Swapping residues in an antibody against Regulator of G-protein signaling 3

The target is Regulator of G-protein signaling 3 from Clupeocephala: MKNRLAFLRRRNDSPGSTPAGKLDKTMKSVKPTPEEALKWGESLDKLLSHKYGLAAFRAFLRTEFSEENLEFWLACEDYKKVKSQSKMASKAKKIFAEYIAIQSCKEVNLDSYTREHTKENLQNVTRSCFDLAQRRIYGLMEKDSYPRFLRSELYVDLVNQKKGSATSTASSS

The starting antibody Fv, with heavy (HC) and light (LC) chains each numbered sequentially: VH: EVQLQQSGAELVKPGASVKLSCTASGFRFTSYLLHWVKQRPEQGLEWIGRIDPYNGNAKYDPKFQGKATITADTSSNAAYLQLSSLTSEDTAVYFCARKFEYLSYWGQGTLVTVSS VL: DIVLTQSPASLAVSLGQRATISCRASESVSTIFDDRLHWYQQKPGQPPKLLIYRASNLASGIPTRFSGSGSRTDFTLTINPVEADDVATYYCQQSRSNPIAFGGGTKLEIK

Predicted starting complex, target first:
């Protein structure tokens, strides 16, 4: 199946990896190629598995006030990497309280069956506790915000960034 | 042609409620967010909130929690803004707008006047 | 919450001259890809009309005499040359974070 785990390891887990000035300097000099951006249009999986794709989609969702969907999905990916059973139980309670509990501050839009199923899973946590909820939220993004992202000026500009350069640029090396 | 047609002006008494409509045409209603913006006479623009018609999810500026309720009806391609417990501070023009990163298509606005 | 401060509150410019409108954000509206700052024109009795999106991109159908510049917290809308049709109020708006905020507006008049 698709390897979605590799791209998440760099994102969020290192407290010391976000010095205020370093992200700005690194990211401003590196952009995806139009060819890379075009691949994000093939599937949501390809968008989310690419570090610049993920960053672009996050920026888009923030403008729609629906970033909690992506944050939840990423939190579920991180949850599956936890090795300690005690840390797994602790993290599962935090994810549920933040994203799934009714009227939580980052509540994602889940049906009552999925919400109750996930609540029941917390009584004896396993690595798969959030799989159904995660699949539902992935499906929501795939049918709703992802098509909008593909039509967004943010995405269109990334795909078309070489249109303003009609003369050839010898940048092949 | 994208159009957002808003309901007509309202004259209402303090303490009442009012429900404004915004009917969409020229695009797939469930594919875009709809926003509501308030403008008091001779004043600037205030964002009220937005709805995603795909799943009915609404989000609000905290200043409008409890004042405004935003809904959508996919069978009529319409979004609604309900304002409760009206006061003179609610006298304003209310715009709906289609958002897609930025607010690119606006309705004509609906004037609500709260007067005793 | 991000607060947008526009200056000046009003300005009068002769036809053919340059108008410059400033918008300052209380915190950065930038992402690694763009600046989430937009400009709108509003004439009396009309809804706002989008002029500039993402700081410097001209919206469809808007004359090239409108331009936007700036980044992070400091942004400028420039109208050059000013024409009679430009009499309006101009608003900046951020979409970087919830809630969306508008600037207080700048009223442009012809001298």
């Amino acid at each position: 199946m698709k390897n979605r785990l590799a791209f998440l390891r760099r994102r969020n887990d290192s407290p010391g990896s976000t010095p205020a000035g370093k992200l700005d300097k690194t990211m401003k000099s590196v952009k995806p190629t139009p060819e890379e951006a075009l691949k994000w249009g093939e599937s949501l999986d390809k968008l989310l598995s690419h570090k610049y794709g993920l960053a672009a989609f996050r920026a888009f969702l923030r403008t729609e006030f629906s970033e909690e969907n992506l944050e939840f999905w990423l939190a579920c990916e991180d949850y599956k990497k936890v090795k300690s059973q005690s840390k797994m139980a602790s993290k599962a309670k935090k994810i549920f309280a933040e994203y799934i509990a009714i009227q939580s501050c980052k509540e994602v839009n889940l049906d009552s069956y999925t919400r109750e199923h996930t609540k029941e899973n917390l009584q004896n946590v396993t690595r798969s506790c959030f799989d159904l909820a995660q699949r539902r939220i992935y499906g929501l993004m795939e049918k709703d915000s992802y098509p909008r992202f593909l039509r967004s000026e943010l995405y269109v500009d990334l795909v078309n960034q070489k249109k303003g350069s009609a003369t050839s640029t010898a940048s092949s090396s | 042609e994208v159009q957002l047609q808003q309901s007509g002006a309202e004259l209402v008494k303090p303490g009442a409620s009012v429900k404004l409509s915004c009917t969409a045409s020229g695009f797939r209603f469930t594919s875009y967010l709809l926003h509501w913006v308030k403008q008091r006479p001779e004043q600037g623009l205030e964002w009220i909130g937005r709805i995603d018609p795909y799943n009915g999810n609404a989000k609000y500026d905290p200043k409008f929690q409890g004042k405004a309720t935003i809904t959508a009806d996919t069978s009529s391609n319409a979004a609604y803004l309900q304002l409760s417990s009206l006061t003179s501070e609610d006298t304003a023009v209310y715009f709906c707008a289609r958002k897609f990163e930025y607010l690119s298509y606006w309705g004509q606005g609906t004037l609500v006047t709260v007067s005793s | 919450d991000i607060v947008l401060t526009q200056s000046p509150a009003s300005l009068a410019v002769s036809l053919g001259q340059r108008a410059t409108i400033s918008c300052r954000a209380s915190e950065s509206v930038s992402t690694i890809f763009d600046d989430r700052l937009h400009w709108y024109q509003q004439k009396p009795g009309q809804p706002p009309k989008l002029l500039i999106y993402r700081a410097s991109n001209l919206a469809s159908g808007i004359p090239t005499r409108f331009s936007g510049s700036g980044s992070r917290t400091d942004f400028t809308l420039t109208i050059n040359p000013v024409e009679a049709d430009d009499v309006a109020t101009y608003y900046c708006q951020q979409s970087r974070s919830n809630p969306i905020a508008f600037g207080g507006g700048t009223k442009l008049e012809i001298k």

Every structure and every change in binding described here is a computed prediction, not a measurement.

Problem 1. Do LC R96K and LC N98R, both in CDR-L3, together raise binding over the starting design?

Solution. They do, according to the prediction. LC R96 lies against the target's R62, positive beside positive, whereas lysine only grazes it, which may ease repulsion. LC R98 packs on target F65, as the asparagine did. Elsewhere, LC F33 gains target Y52 and A59 but leaves L158, and HC E101 loses a hydrogen bond to the target's L154 backbone. Neither swap can be credited alone. Both are carried forward, making this the current lead.

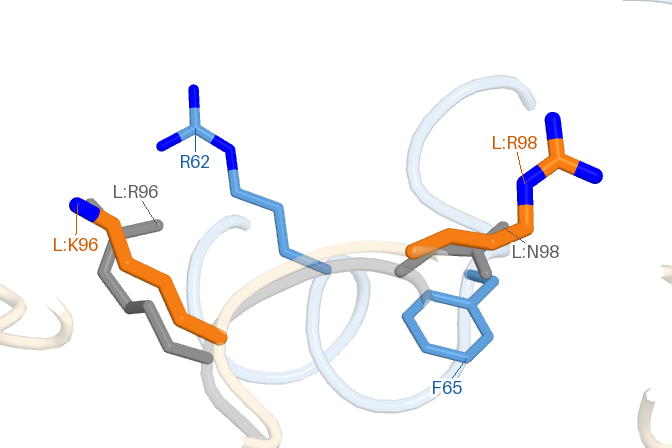
LC R96K and N98R with target R62 and F65; in close-ups, old side chains are gray, new ones orange and target residues blue. Only one of the repeated predictions is pictured each time, with dashes for its possible hydrogen bonds; the discussion ignores those that don't recur across predictions.

Problem 2. How does HC S31W, in CDR-H1, compare with the current lead?

Solution. It is predicted to underperform by a wide margin and is dropped. The serine's backbone hydrogen-bonds to target R151, while tryptophan packs on R151 instead. The bulky ring may keep the backbone from coming close enough to bond.

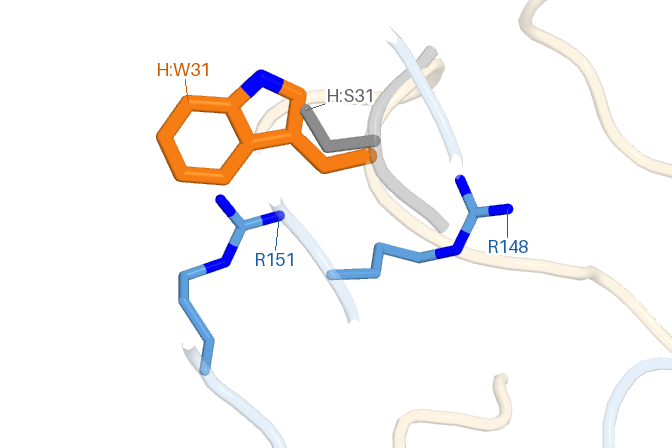
HC S31W with target R148 and R151.

Problem 3. Is HC L33N, in CDR-H1, affinity-enhancing, affinity-reducing or affinity-neutral?

Solution. Strongly affinity-reducing in the model, so leucine stays. Leucine rests against target E64, which asparagine hardly reaches. The antibody shifts, losing the HC S31 bond to target R151 and the packing of LC I32 on target M27. Although E64 is charged, its stem is hydrocarbon, and a nonpolar partner of leucine's size seems to suit it.

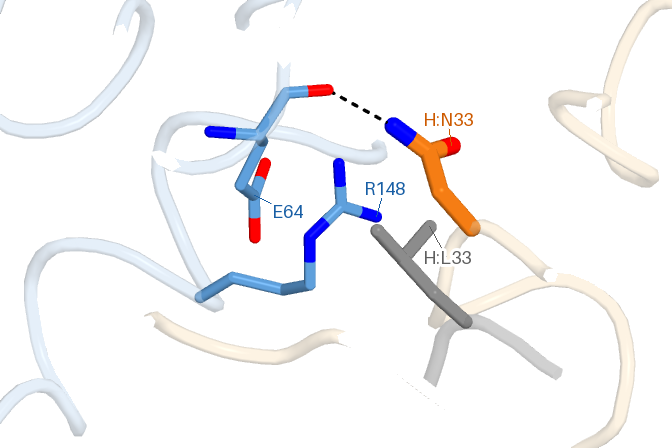
HC L33N with target E64 and R148.

Problem 4. Does LC F33R, in CDR-L1, raise binding?

Solution. It doesn't; predicted binding falls steeply, and the lead is unchanged. Phenylalanine lies on a largely nonpolar patch formed by the target's helical residues Y52, A55, A56, A59 and L154. With arginine, the antibody has no reliable placement, so no new contacts can be read. Burying a charge on that patch is probably costly.

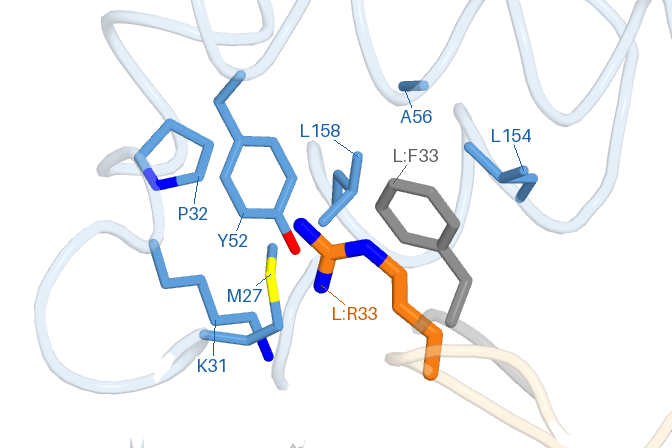
LC F33R, laid onto the earlier design's pose, with target M27, K31, P32, Y52, A56, L154 and L158.

Problem 5. How does HC Y54L, in CDR-H2, fare against the current lead?

Solution. It is expected to underperform and is not kept. Tyrosine spans target L140, K143 and D144, while leucine retains only D144. Neighbouring HC N55 also loses touch with L140. The broad ring seems to cover this stretch of helix in a way that a smaller side chain cannot, even a hydrophobic one.

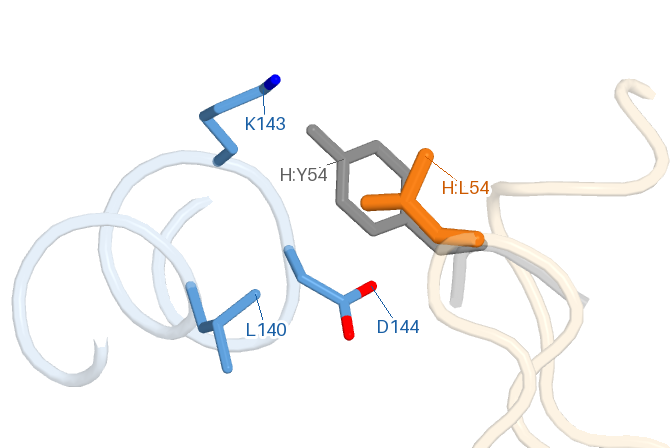
HC Y54L with target L140, K143 and D144.

Problem 6. Does HC E101Q, in CDR-H3, enhance affinity, reduce it or leave it alone?

Solution. It greatly reduces predicted affinity and is discarded. Glutamate packs on target S152 and hydrogen-bonds to the backbone of E153, despite sitting near that residue's negative charge. Glutamine gives up these contacts and merely brushes target T63. In the shifted pose, HC K59 trades its bond to the target's F65 backbone for packing, and LC F33 reaches target L158. The carboxylate's hydrogen bond is apparently worth more than relief from the like charge.

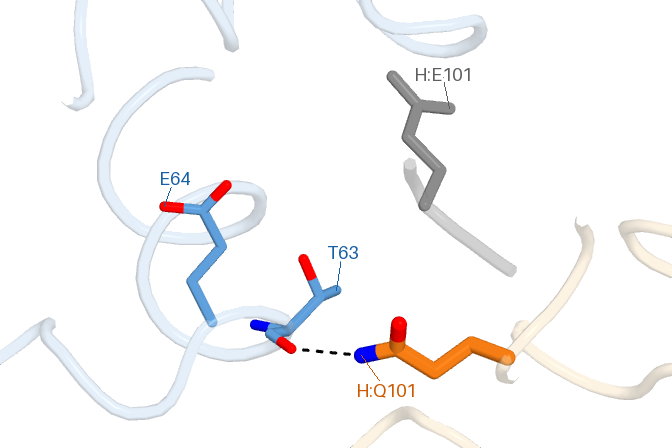
HC E101Q with target T63 and E64, the old binder laid onto the new pose.

Problem 7. Do HC K99L, in CDR-H3, and LC R54Y, in CDR-L2, together raise binding?

Solution. They don't; modelled binding is far lower, and neither is retained. HC K99 hydrogen-bonds to the target's T63 backbone, and LC R54 forms salt bridges with target E153 and D157. Leucine's side chain cannot donate that bond, and tyrosine has no charge to offer the acids. The variant's pose is uncertain, and either swap could be responsible.

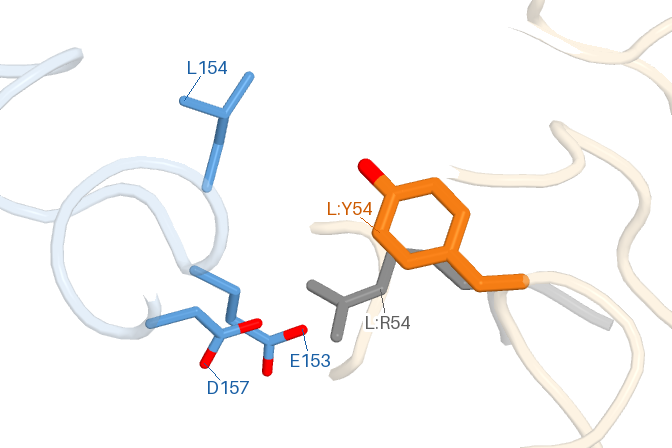
LC R54Y, laid onto the earlier design's pose, with target E153, L154 and D157.

Problem 8. How does HC K59R, in CDR-H2, measure up to the current lead?

Solution. It is predicted to fall far short, so lysine remains. Both residues form a salt bridge with target E68, but arginine bonds to the backbone of target E107 rather than F65. The antibody moves: HC N57 meets target N109 and LC F33 meets L158, while LC I32 leaves M27. Keeping the charge is not enough here, perhaps because lysine's compact tip better fits the F65 backbone.

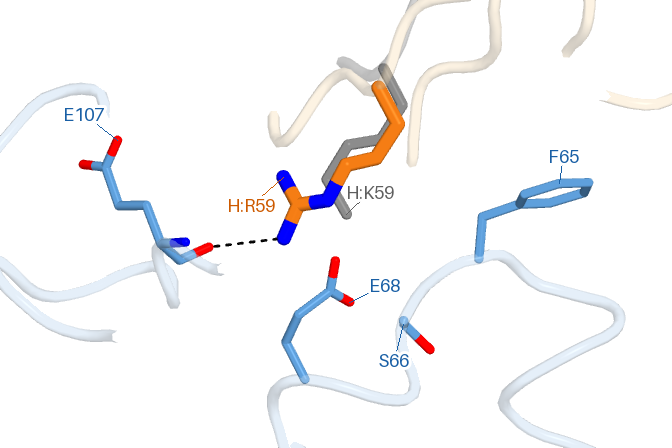
HC K59R with target F65, S66, E68 and E107.

Problem 9. Which category fits HC L33Y: affinity-enhancing, affinity-reducing or affinity-neutral?

Solution. Affinity-reducing, with a large predicted loss, and the lead stands. Leucine's packing on target E64 gives way to a complex that cannot be modelled with confidence. Tyrosine may be too large for the space. Together with the asparagine trial, this suggests that both size and nonpolar character matter.

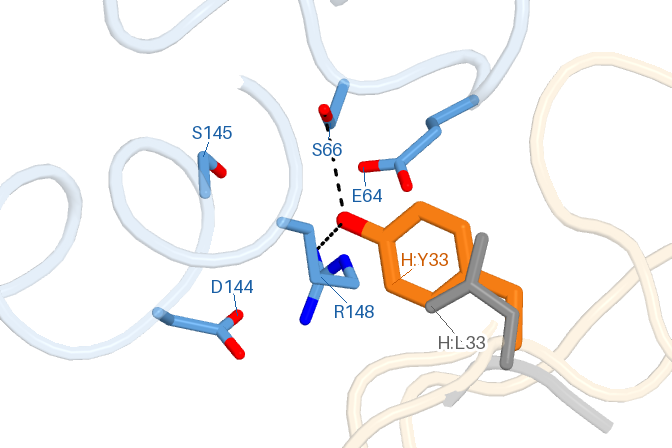
HC L33Y with target E64, S66, D144, S145 and R148.

Problem 10. Does combining HC Y54D with LC R54L raise binding?

Solution. It doesn't; the computed drop is large, and the pair is set aside. Aspartate replaces the ring covering target L140, K143 and D144, and could repel D144. Leucine removes the charge that pairs with target E153 and D157. No dependable pose emerges, and the two effects cannot be separated.

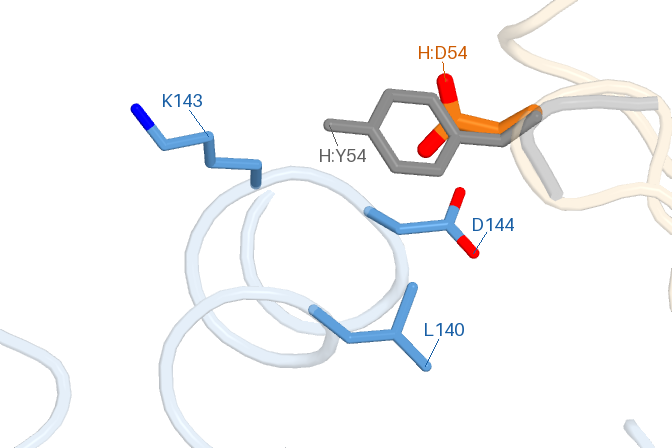
HC Y54D, laid onto the earlier design's pose, with target L140, K143 and D144.

Problem 11. How does a design with HC Y54H and HC K59N compare with the current lead?

Solution. It probably performs far worse, by the prediction, and is not adopted. Histidine offers a smaller, more polar ring to the target's L140–D144 stretch. Asparagine is neutral and likely too short to replace lysine's links to the target's F65 backbone and E68. The pose is unresolved, so these explanations are tentative and neither swap can be singled out.

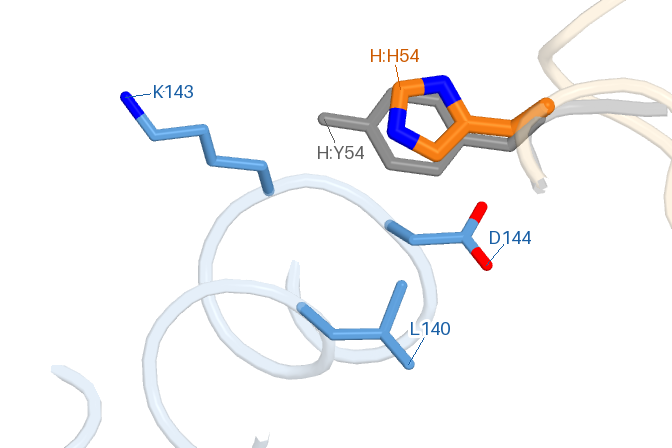
HC Y54H, laid onto the earlier design's pose, with target L140, K143 and D144.

Problem 12. Is HC L33D affinity-enhancing, affinity-reducing or affinity-neutral?

Solution. Sharply affinity-reducing, as modelled, so leucine is kept again. The variant finds no trustworthy pose. Aspartate would put a negative charge where leucine touches target E64, but repulsion is unlikely to be the whole story, since uncharged asparagine and tyrosine also do badly. None of them reproduces leucine's nonpolar shape.

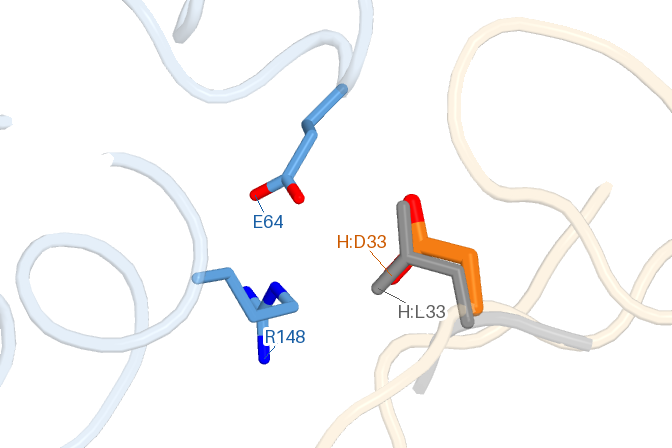
HC L33D, laid onto the earlier design's pose, with target E64 and R148.

Problem 13. Does LC S97K, in CDR-L3, raise binding?

Solution. It doesn't; it lowers predicted binding and is left out. Serine only skims target F65, and lysine makes no lasting contact with the target as the pose shifts. So small a change in contacts does not explain the loss.

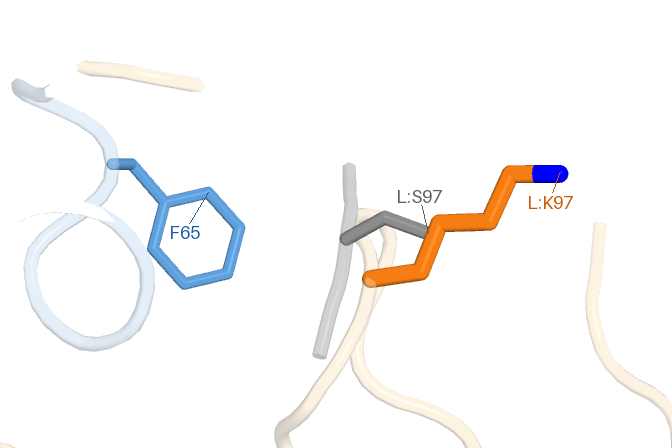
LC S97K with target F65.

Problem 14. How do LC I32R, in CDR-L1, and LC R98N together fare against the current lead?

Solution. They are expected to underperform it badly, and neither goes forward. LC I32 packs on target M27, a nonpolar partner that probably suits arginine poorly. LC R98N restores the starting residue beside target F65. With two swaps and no convincing pose, this trial does not show what LC R98 contributes on its own.

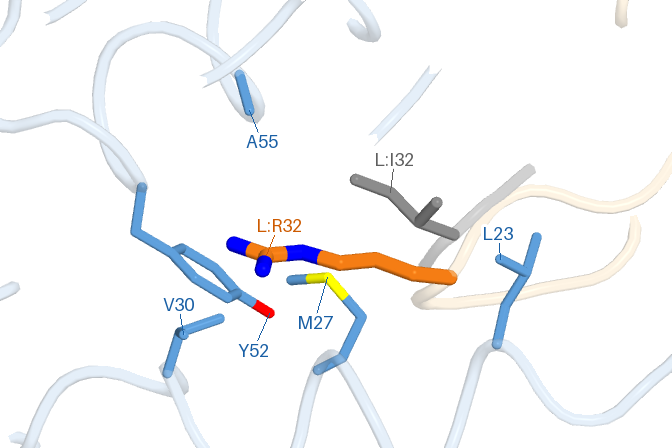
LC I32R, laid onto the earlier design's pose, with target L23, M27, V30, Y52 and A55.

Problem 15. Does HC K99W enhance affinity, reduce it or leave it alone?

Solution. It enhances predicted affinity and joins the current lead. Like lysine, tryptophan hydrogen-bonds to the target's T63 backbone, and it also packs on T63. The pose adjusts, with HC Y32 gaining a hydrogen bond to target R151 and LC R36 packing on target A59. This site seems to value a donor rather than a charge: the indole supplies an NH plus a broad surface. The leucine tried earlier has no such donor, though it was never tested alone.

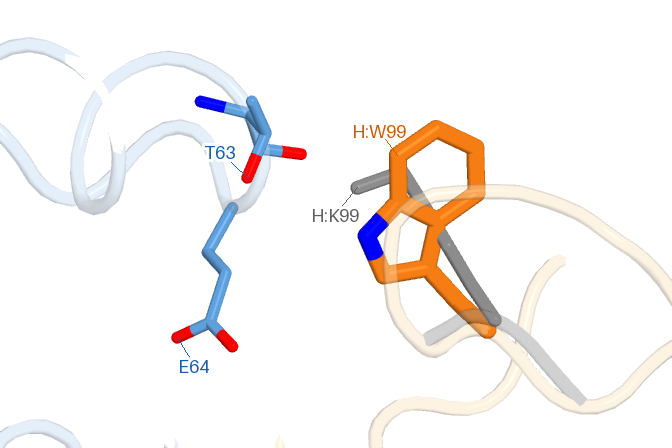
HC K99W with target T63 and E64.

Problem 16. Does LC S97P raise binding?

Solution. It doesn't; predicted binding is about flat, and serine stays. Proline, like serine, makes only glancing contact with target F65. The pose shifts so that HC R50 and HC K59 pack on F65 and LC F33 reaches target L158, with no clear benefit. This position may tolerate compact residues better than long, charged lysine.

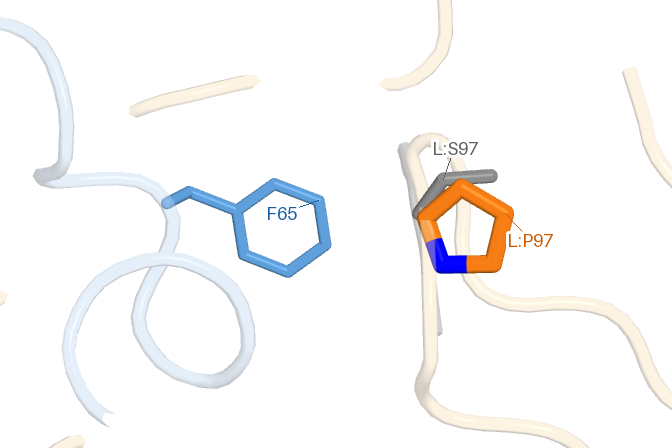
LC S97P with target F65.

Problem 17. How does HC D52N, in CDR-H2, compare with the current lead?

Solution. It is predicted to roughly match the lead and is not carried forward. Aspartate forms a salt bridge with target R148 but sits near the like-charged D144. Asparagine gives up the bridge and hydrogen-bonds to D144, while the HC S31 backbone gains a bond to R148. The gains and losses appear to cancel.

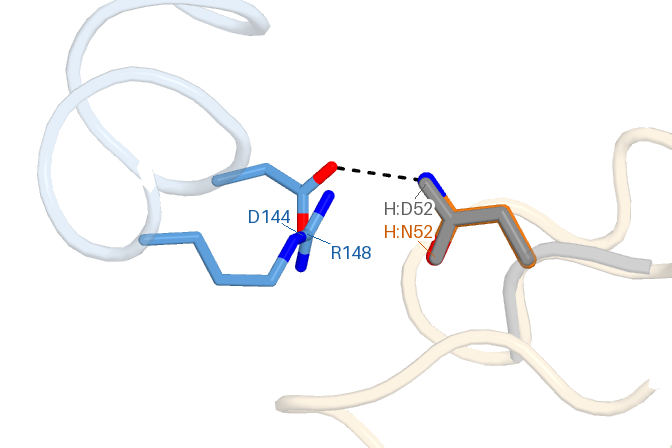
HC D52N with target D144 and R148.

The best design overall comes from trial 15 and carries LC R96K, LC N98R and HC K99W. It is predicted to bind far better than the start, with a confidently modelled interface.

Its sequence is: VH: EVQLQQSGAELVKPGASVKLSCTASGFRFTSYLLHWVKQRPEQGLEWIGRIDPYNGNAKYDPKFQGKATITADTSSNAAYLQLSSLTSEDTAVYFCARWFEYLSYWGQGTLVTVSS VL: DIVLTQSPASLAVSLGQRATISCRASESVSTIFDDRLHWYQQKPGQPPKLLIYRASNLASGIPTRFSGSGSRTDFTLTINPVEADDVATYYCQQSKSRPIAFGGGTKLEIK

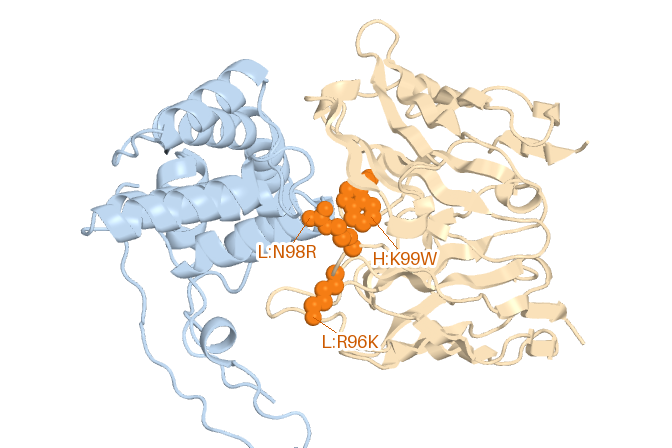
The whole final complex, with the target pale blue, the binder pale orange and side chains that differ from the start as orange spheres.

Against this target, the predictions favor an interface built around the stretch from T63 to E68. Target T63 suits a side chain that both donates a hydrogen bond and packs, as HC W99 does, and E64 suits the mid-sized, nonpolar HC L33. Target F65 is surrounded by HC W47, LC R98 and LC I100, while HC R50 and HC K59 bond to its backbone. Positive charges meet the nearby acids: HC K59 pairs with E68 and, in the final model, LC R98 pairs with E67 and E68.

Around this centre, the predictions favor aromatic rings: LC F33 on the target's Y52, A55, A56, A59 and L154 patch, and HC Y54 across L140 and D144. They also favor a small residue at HC 31 near target R151, and glutamate at HC 101 to hold the target's E153 backbone. LC R54 against target E153 and D157, and LC I32 against M27, look worth keeping, though they were changed only alongside other swaps. HC 52 accepts aspartate or asparagine, and LC 97 serine or proline.

The predictions argue against charge on the nonpolar patch, polar or oversized residues at HC 33, less coverage at HC 54 and lysine at LC 97. Even conservative swaps such as HC E101Q and HC K59R are disfavored, probably because they give up hydrogen bonds to the target's backbone.